Researcher: The target is a STAS domain-containing protein from Gammaproteobacteria: MSIEKDEFGEIIAIETNEYQIVRDFTNATISLQGKLRLKSVKEYNPIVEMFDQLIDQEPPVVMLNLRDLRFINSSGINVLSKFLLKVQRKNASQLTVQVSEQYAWQKKVLKSLKRIMPELQLEWDNGA

The starting antibody Fv, numbered sequentially along each chain, is: VH: DVQLKQSGPGLVQPSQSLSITCTVSGFSLTSYDVHWVRQSPGKGLEWLGVIVRSGGTNYNAAFISRLTISKDNSKSQVFFKMNSLQANDTGIYYCGREGRDSALAYWGQGTSVTVSS VL: DIQMTQTTSSLSASLGDRVTISCRASQDIDNYLNWYQQKPDGTVKLLIYYTDNLQSGVPSRFSGSGSGTDYSLTISNLEQEDIATYFCQQTYDYPFTFGGGTKLEIK

Here is the predicted structure of the unmutated complex.
């Protein structure tokens, strides 16, 4: 695992053999790629820190890009859910989740999240 | 067309090594994960390991001490090597390409391996 | 390791029948459950991924269902080409374990 930080100590990238997470400060986007199979909440702590750092900046729009996230376990779903709920509760940012129809888990998980957060904005890809 | 072609049959003496080459076509090894699975009369289908697109590996713990999976992206080849074979390692060995949601969407033809006592 | 159990090892049915093959996981696998068909010649084919998603090129008479620990494959309108052994597999956690298989025969 490698963690890249900017000059202010904010996490901008997390890279492993199985997954990559990149923060783009210019458009307040966090992109997740690959397979999130971490077993414990503690192992998710660097990801939670990256999420919290973005939330605390209160950008006008927060974007979560899941379009190449191929796998997520229940611990990862909990981490994403808590992030989305924090953004909504803070009510300082519009929240958009970019999703893909090519991954069956996304349809199921996002349907459940929409039930909890009916105002959740989803941007589906064109299947690319 | 997606294809995985495995090297030919293996007769292996006890305690020897097994080597299988999986030659792939119709996709890039930099874009897809490749898994290895075996089928034996005693234990049915067993997942052995994976080499992910970035080159990392994950092994079934029961085999990790004697199994190596590697690849050559430019040759479109995945290599399987297992050491110290015994009679209960007799079976059919498959390579498979991961598809959606970690399922093995495409399978090689299988390599029949006999460990004669 | 997550154990996958197919309690029925062999099943006989008639052409046109509807058959259901069961698979149970030793823990919740969050719908990461796949079904494979192995023909008598040894060729293996993915049928269903992520519980109920039909793989491209697989006939619509195949369907999957389940959640948590309990999963099923259903074959409606059984055909001669469906003579095979059917395996479930979880892909929730390493090692990706398989069920013991259910051999389907036509009477």
């Amino acid at each position: 695992m490698s963690i890249e930080k900017d000059e202010f100590g904010e996490i901008i990238a997390i890279e492993t053999n199985e997954y990559q997470i990149v923060r783009d400060f210019t458009n307040a986007t966090i992109s997740l790629q690959g397979k999130l199979r971490l077993k414990s909440v503690k192992e998710y702590n660097p990801i939670v820190e990256m999420f919290d750092q973005l939330i605390d900046q209160e950008p006008p729009v927060v974007m979560l890009n899941l379009r190449d996230l191929r796998f997520i376990n229940s611990s990862g779903i909990n981490v994403l859910s808590k992030f989305l709920l924090k953004v909504q509760r803070k009510n300082a940012s519009q929240l958009t989740v970019q999703v893909s129809e090519q991954y069956a888990w996304q349809k199921k998980v996002l349907k459940s999240l929409k039930r909890i957060m009916p105002e959740l904005q989803l941007e589906w890809d064109n299947g690319a | 067309d997606v294809q995985l072609k495995q090297s030919g049959p293996g007769l292996v003496q006890p305690s020897q090594s097994l080597s299988i080459t999986c030659t792939v076509s119709g996709f890039s090894l930099t874009s897809y994960d490749v898994h290895w699975v075996r089928q034996s009369p005693g234990k049915g289908l067993e997942w052995l390991g994976v080499i992910v697109r970035s080159g990392g590996t994950n092994y079934n713990a029961a085999f990790i001490s004697r199994l190596t999976i590697s690849k050559d992206n430019s040759k479109s080849q995945v290599f399987f090597k297992m050491n110290s074979l015994q009679a209960n390692d007799t079976g059919i060995y498959y390579c498979g390409r991961e598809g959606r949601d970690s399922a093995l969407a495409y399978w090689g033809q299988g390599t029949s391996v006999t460990v004669s006592s | 390791d997550i154990q996958m159990t197919q309690t029925t090892s062999s099943l006989s049915a008639s052409l046109g029948d509807r058959v259901t093959i069961s698979c149970r996981a030793s823990q919740d696998i969050d719908n990461y459950l796949n079904w494979y068909q192995q023909k008598p010649d040894g060729t293996v084919k993915l049928l269903i991924y992520y519980t109920d998603n039909l793989q491209s090129g697989v006939p619509s008479r195949f369907s999957g269902s389940g959640s948590g620990t309990d999963y099923s494959l259903t074959i409606s309108n059984l055909e001669q080409e469906d003579i095979a052994t059917y395996f479930c597999q979880q892909t929730y956690d390493y090692p990706f374990t398989f069920g013991g298989g259910t051999k389907l025969e036509i009477k």

All structures and binding effects here are computed rather than measured.

The first round changes S to G at heavy-chain position 54 and Y to D at light-chain position 50. The serine hydrogen-bonds to the backbone of target N17, and the tyrosine lies against target A104, W105 and K108. Is affinity likely to rise or fall?

Modeller: Likely to fall sharply, and no reliable binding pose emerges. Losing either the hydroxyl or the aromatic ring could be responsible.

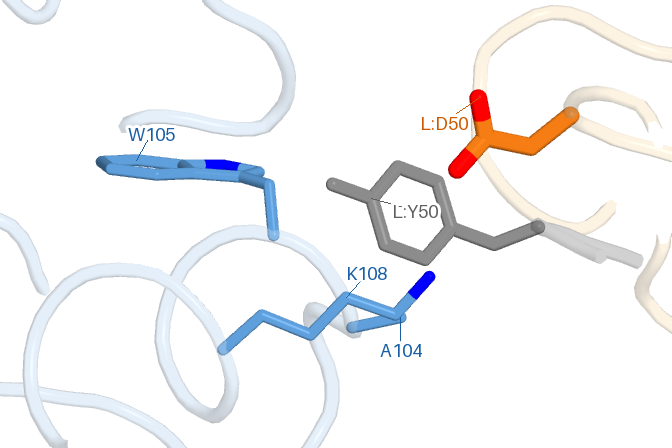
Y to D at light-chain position 50 beside target A104, W105 and K108, with the old side chain gray, the new one orange and the target blue. In every panel, a dashed line is a polar contact in that particular model; the text goes by what most predictions agree on, which may be fewer bonds.

Researcher: How does the heavy chain fare with V to S at position 52 and E to V at position 98? The valine grazes target N17 and E18, while the glutamate forms salt bridges with target K35 and R70.

Modeller: Much worse in the prediction, with the pose uncertain. Removing the acid from two positive partners is a plausible cause, though the substitutions aren't separated.

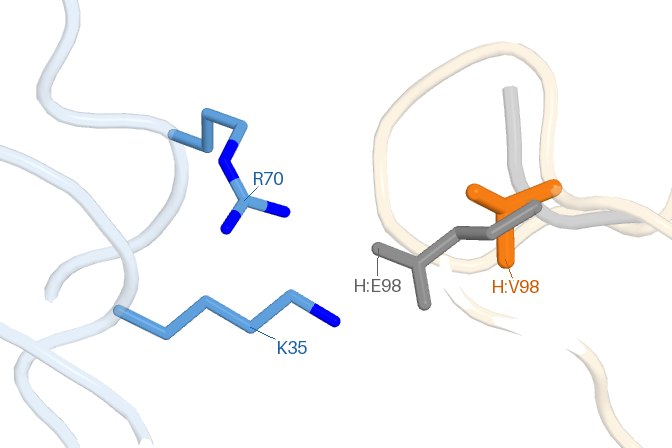
E to V at heavy-chain position 98, overlaid on the earlier pose, with target K35 and R70.

Researcher: Heavy-chain R53, in CDR-H2, rests against target R70. Is R to L there harmful or helpful?

Modeller: Very helpful, the prediction suggests, and this becomes the best design so far. Leucine only brushes R70, so the gain probably comes from relieving repulsion between two positive charges.

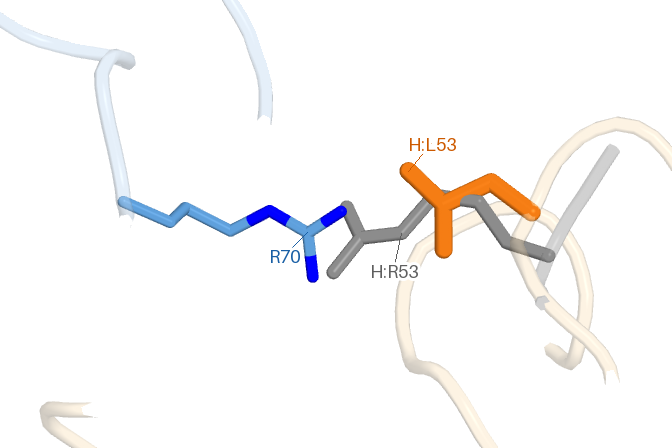
R to L at heavy-chain position 53, with target R70.

Researcher: In CDR-H3, heavy-chain D101 contacts target Y103 and A104 and hydrogen-bonds to the backbone of A104 and W105. Is D to I enhancing, neutral or detrimental?

Modeller: Strongly detrimental to predicted affinity. Isoleucine makes no lasting contact, and although new hydrogen bonds form elsewhere, others disappear, along with heavy-chain E98's salt bridge to target R70. Aspartate probably caps the start of a target helix, accepting backbone hydrogen bonds as a hydrocarbon cannot.

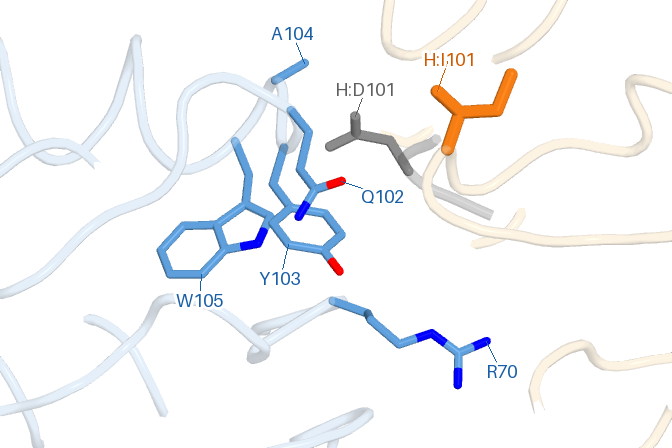
D to I at heavy-chain position 101, with target Y103, A104 and W105.

Researcher: Weaker or stronger with E to D at heavy-chain position 98, which bridges target K35 and R70?

Modeller: Predicted to be much weaker. Aspartate keeps the salt bridge to K35 but loses R70. The charge is unchanged, so reaching both seems to require glutamate's extra carbon.

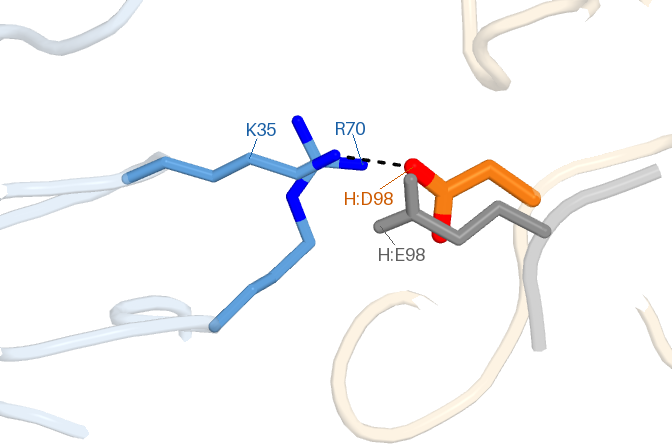
E to D at heavy-chain position 98, with target K35 and R70.

Researcher: Light-chain N53, in CDR-L2, just skims target A104. Does N to R compromise binding?

Modeller: Yes, modelled binding is compromised. Arginine sits more fully against A104, so the contacts don't explain the loss.

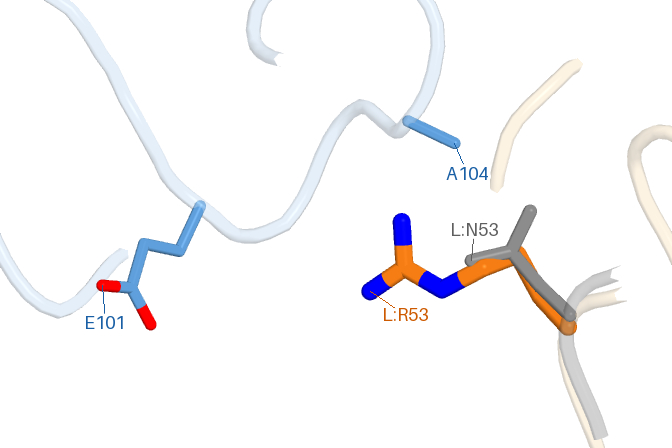
N to R at light-chain position 53, with target E101 and A104.

Researcher: Would D to Y at heavy-chain position 101, which bonds to the backbone of target A104 and W105, gain or lose affinity?

Modeller: It is expected to lose a great deal, and no dependable pose is found. As with isoleucine, the likely trouble is a bulkier, uncharged residue replacing a compact hydrogen-bond acceptor.

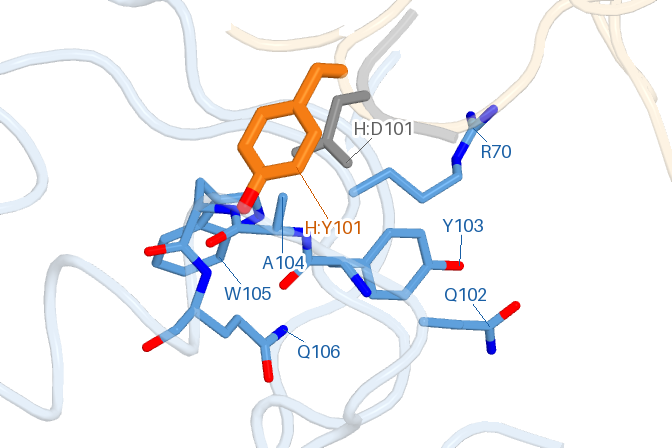
D to Y at heavy-chain position 101, overlaid on the earlier pose, with target Y103, A104 and W105.

Researcher: In CDR-L1, light-chain Y32 leans on target F71 and hydrogen-bonds to the backbone of I72. How does Y to W compare with the best design so far?

Modeller: It fares better in the prediction and is carried forward alongside heavy-chain L53. Tryptophan touches both F71 and W105 on the target, though the I72 bond is absent here. Its broader ring probably covers this aromatic patch more fully.

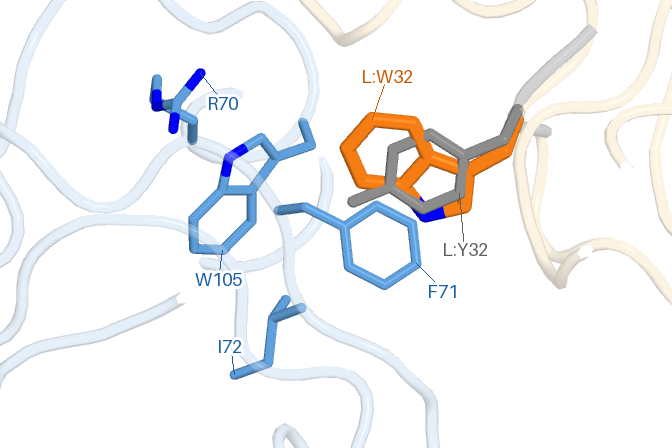
Y to W at light-chain position 32, with target F71, I72 and W105.

Researcher: Take L to T at heavy-chain position 53 with Y to F at light-chain position 94. The leucine now rests on target R70, and the tyrosine lies against target E18 and R37, hydrogen-bonding to E18. Harmful or helpful?

Modeller: Very harmful, by the prediction. Threonine has no stable contact, and phenylalanine keeps only R37, lacking a hydroxyl for E18. Either loss could matter.

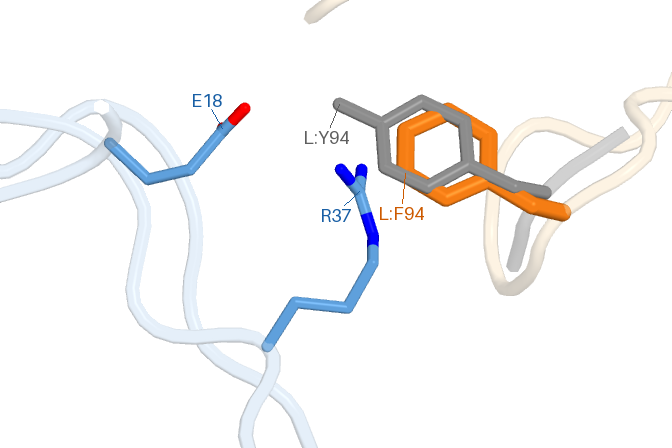
Y to F at light-chain position 94, with target E18 and R37.

Researcher: How would you classify Y to I at light-chain position 50, where the ring covers target A104, W105 and K108?

Modeller: Strongly detrimental to computed affinity. Isoleucine hardly reaches A104 and W105, and heavy-chain D101 loses its backbone bond to W105. The flat ring seems both to cover this helix and to steady neighbouring contacts.

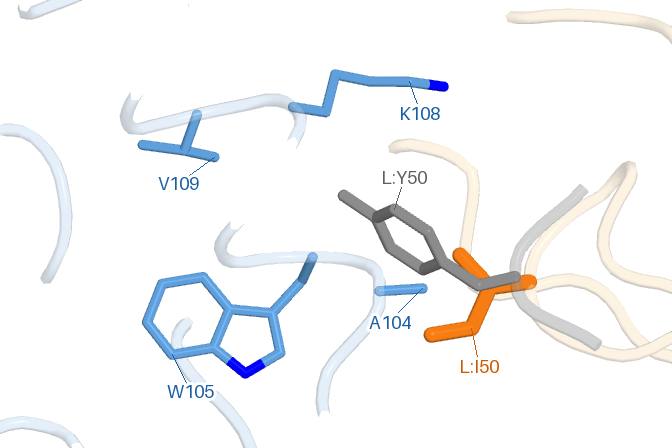
Y to I at light-chain position 50, with target A104, W105 and K108.

Researcher: In the heavy chain, E98 pairs with target K35 and R70, while S102 lightly touches target K35 and F71. Weaker or stronger with E to S at position 98 and S to Y at position 102?

Modeller: Far weaker, as modelled, with no trustworthy pose. Losing the glutamate fits the earlier rounds, but crowding by tyrosine could also contribute.

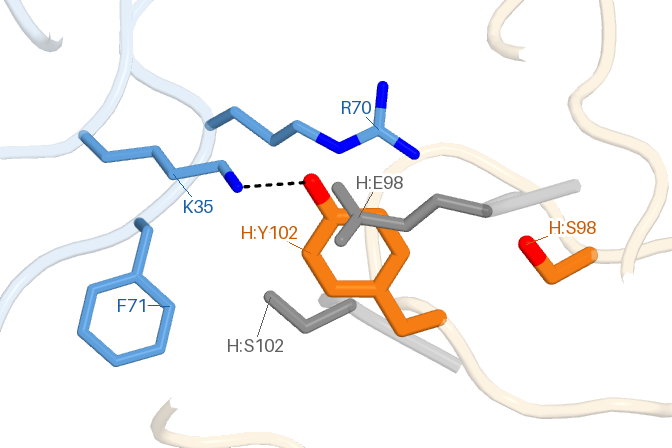
E to S at heavy-chain position 98 and S to Y at 102, with target K35, R70 and F71.

Researcher: Does combining D to G at light-chain position 30 with Y to I at light-chain position 50 compromise binding? The aspartate grazes target S74, and the tyrosine covers target A104, W105 and K108.

Modeller: Yes, predicted binding drops, though less than with isoleucine alone. Glycine makes no consistent contact, and heavy-chain D101 again loses its W105 bond. However, isoleucine now meets W105 and K108, and light-chain D52 gains a salt bridge to K108, perhaps partly compensating for the missing ring.

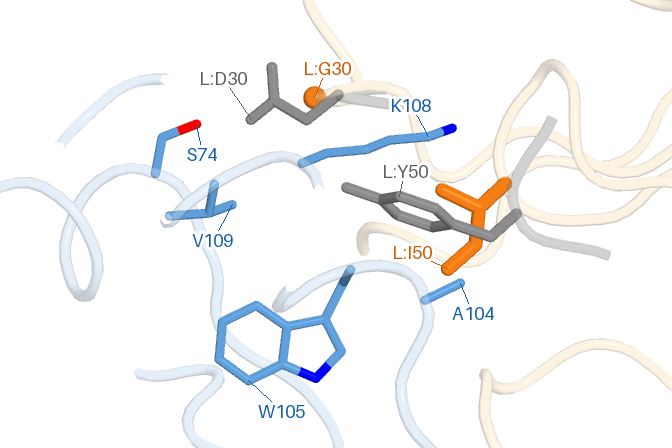
D to G at light-chain position 30 and Y to I at 50, with target S74, W105 and K108.

Researcher: Is D to E at light-chain position 30, at the fringe of target S74, likely to gain or lose affinity?

Modeller: Likely neither, so it isn't adopted. Glutamate hydrogen-bonds to S74's side chain and backbone, but light-chain Y92 loses its own bond to S74. The exchange may roughly cancel.

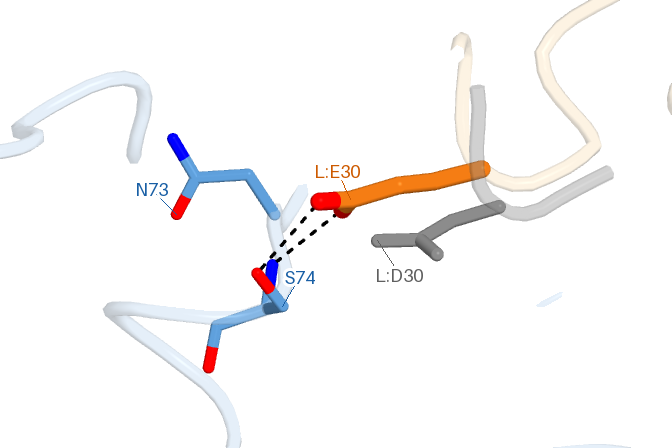
D to E at light-chain position 30, with target N73 and S74.

Researcher: In CDR-L3, light-chain F96 sits against target R37. How does F to Y fare?

Modeller: About equally in the prediction, so phenylalanine stays. Tyrosine keeps the contact and adds a hydrogen bond to R37, which may only repay the cost of taking its hydroxyl out of water.

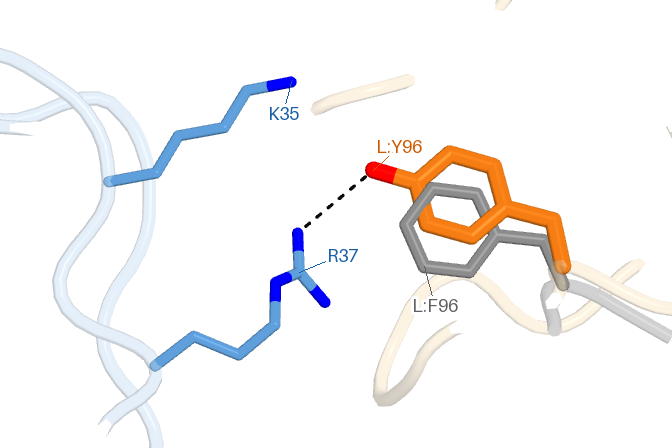
F to Y at light-chain position 96, with target K35 and R37.

Researcher: Is V to L at heavy-chain position 52, with D to E at light-chain position 30, harmful or helpful? The valine brushes target N17 and E18, and the aspartate brushes target S74.

Modeller: Helpful, according to the prediction, and both are kept. Leucine settles against N17 and E18, while glutamate again takes over bonding to S74 from light-chain Y92. Since glutamate alone changes little, leucine's longer reach probably supplies the gain.

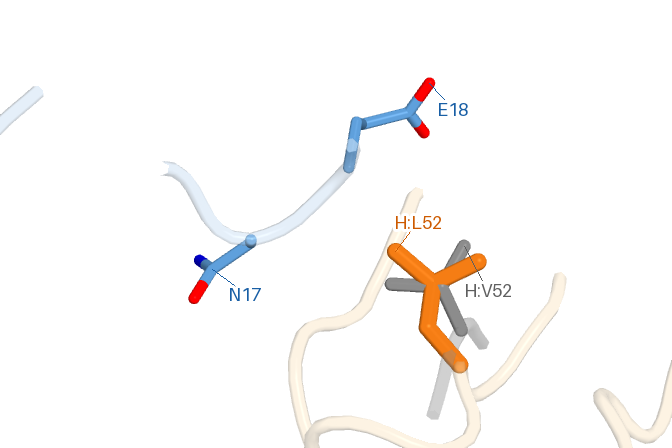
V to L at heavy-chain position 52, with target N17 and E18.

Researcher: Which design is best overall?

Modeller: The one carrying heavy-chain L52 and L53 with light-chain E30 and W32. It is predicted to bind far better than the start, with a confidently modelled interface: VH: DVQLKQSGPGLVQPSQSLSITCTVSGFSLTSYDVHWVRQSPGKGLEWLGVILLSGGTNYNAAFISRLTISKDNSKSQVFFKMNSLQANDTGIYYCGREGRDSALAYWGQGTSVTVSS VL: DIQMTQTTSSLSASLGDRVTISCRASQDIENWLNWYQQKPDGTVKLLIYYTDNLQSGVPSRFSGSGSGTDYSLTISNLEQEDIATYFCQQTYDYPFTFGGGTKLEIK

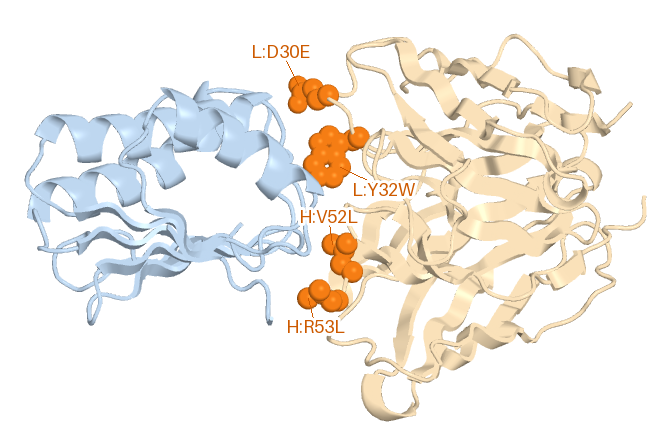
The final complex, target pale blue and binder pale orange, with substituted side chains as orange spheres.

Researcher: What does this target want from a binder?

Modeller: The predictions favor acids facing target K35 and R70: heavy-chain D33 and a full-length glutamate at heavy-chain 98. The target helix around A104 and W105 suits aspartate at heavy-chain 101 and tyrosine at light-chain 50, while tryptophan at light-chain 32 spans target F71 and W105. Leucine suits heavy-chain 52 and 53. Light-chain Y94, contacting target E18 and R37, seems worth keeping, though it is never changed alone. Light-chain 30 tolerates either acid, and light-chain 96 either F or Y.

The predictions disfavor arginine at position 53 of either chain, shortening or neutralizing heavy-chain E98, bulky uncharged replacements for heavy-chain D101, and losing the ring of light-chain Y50.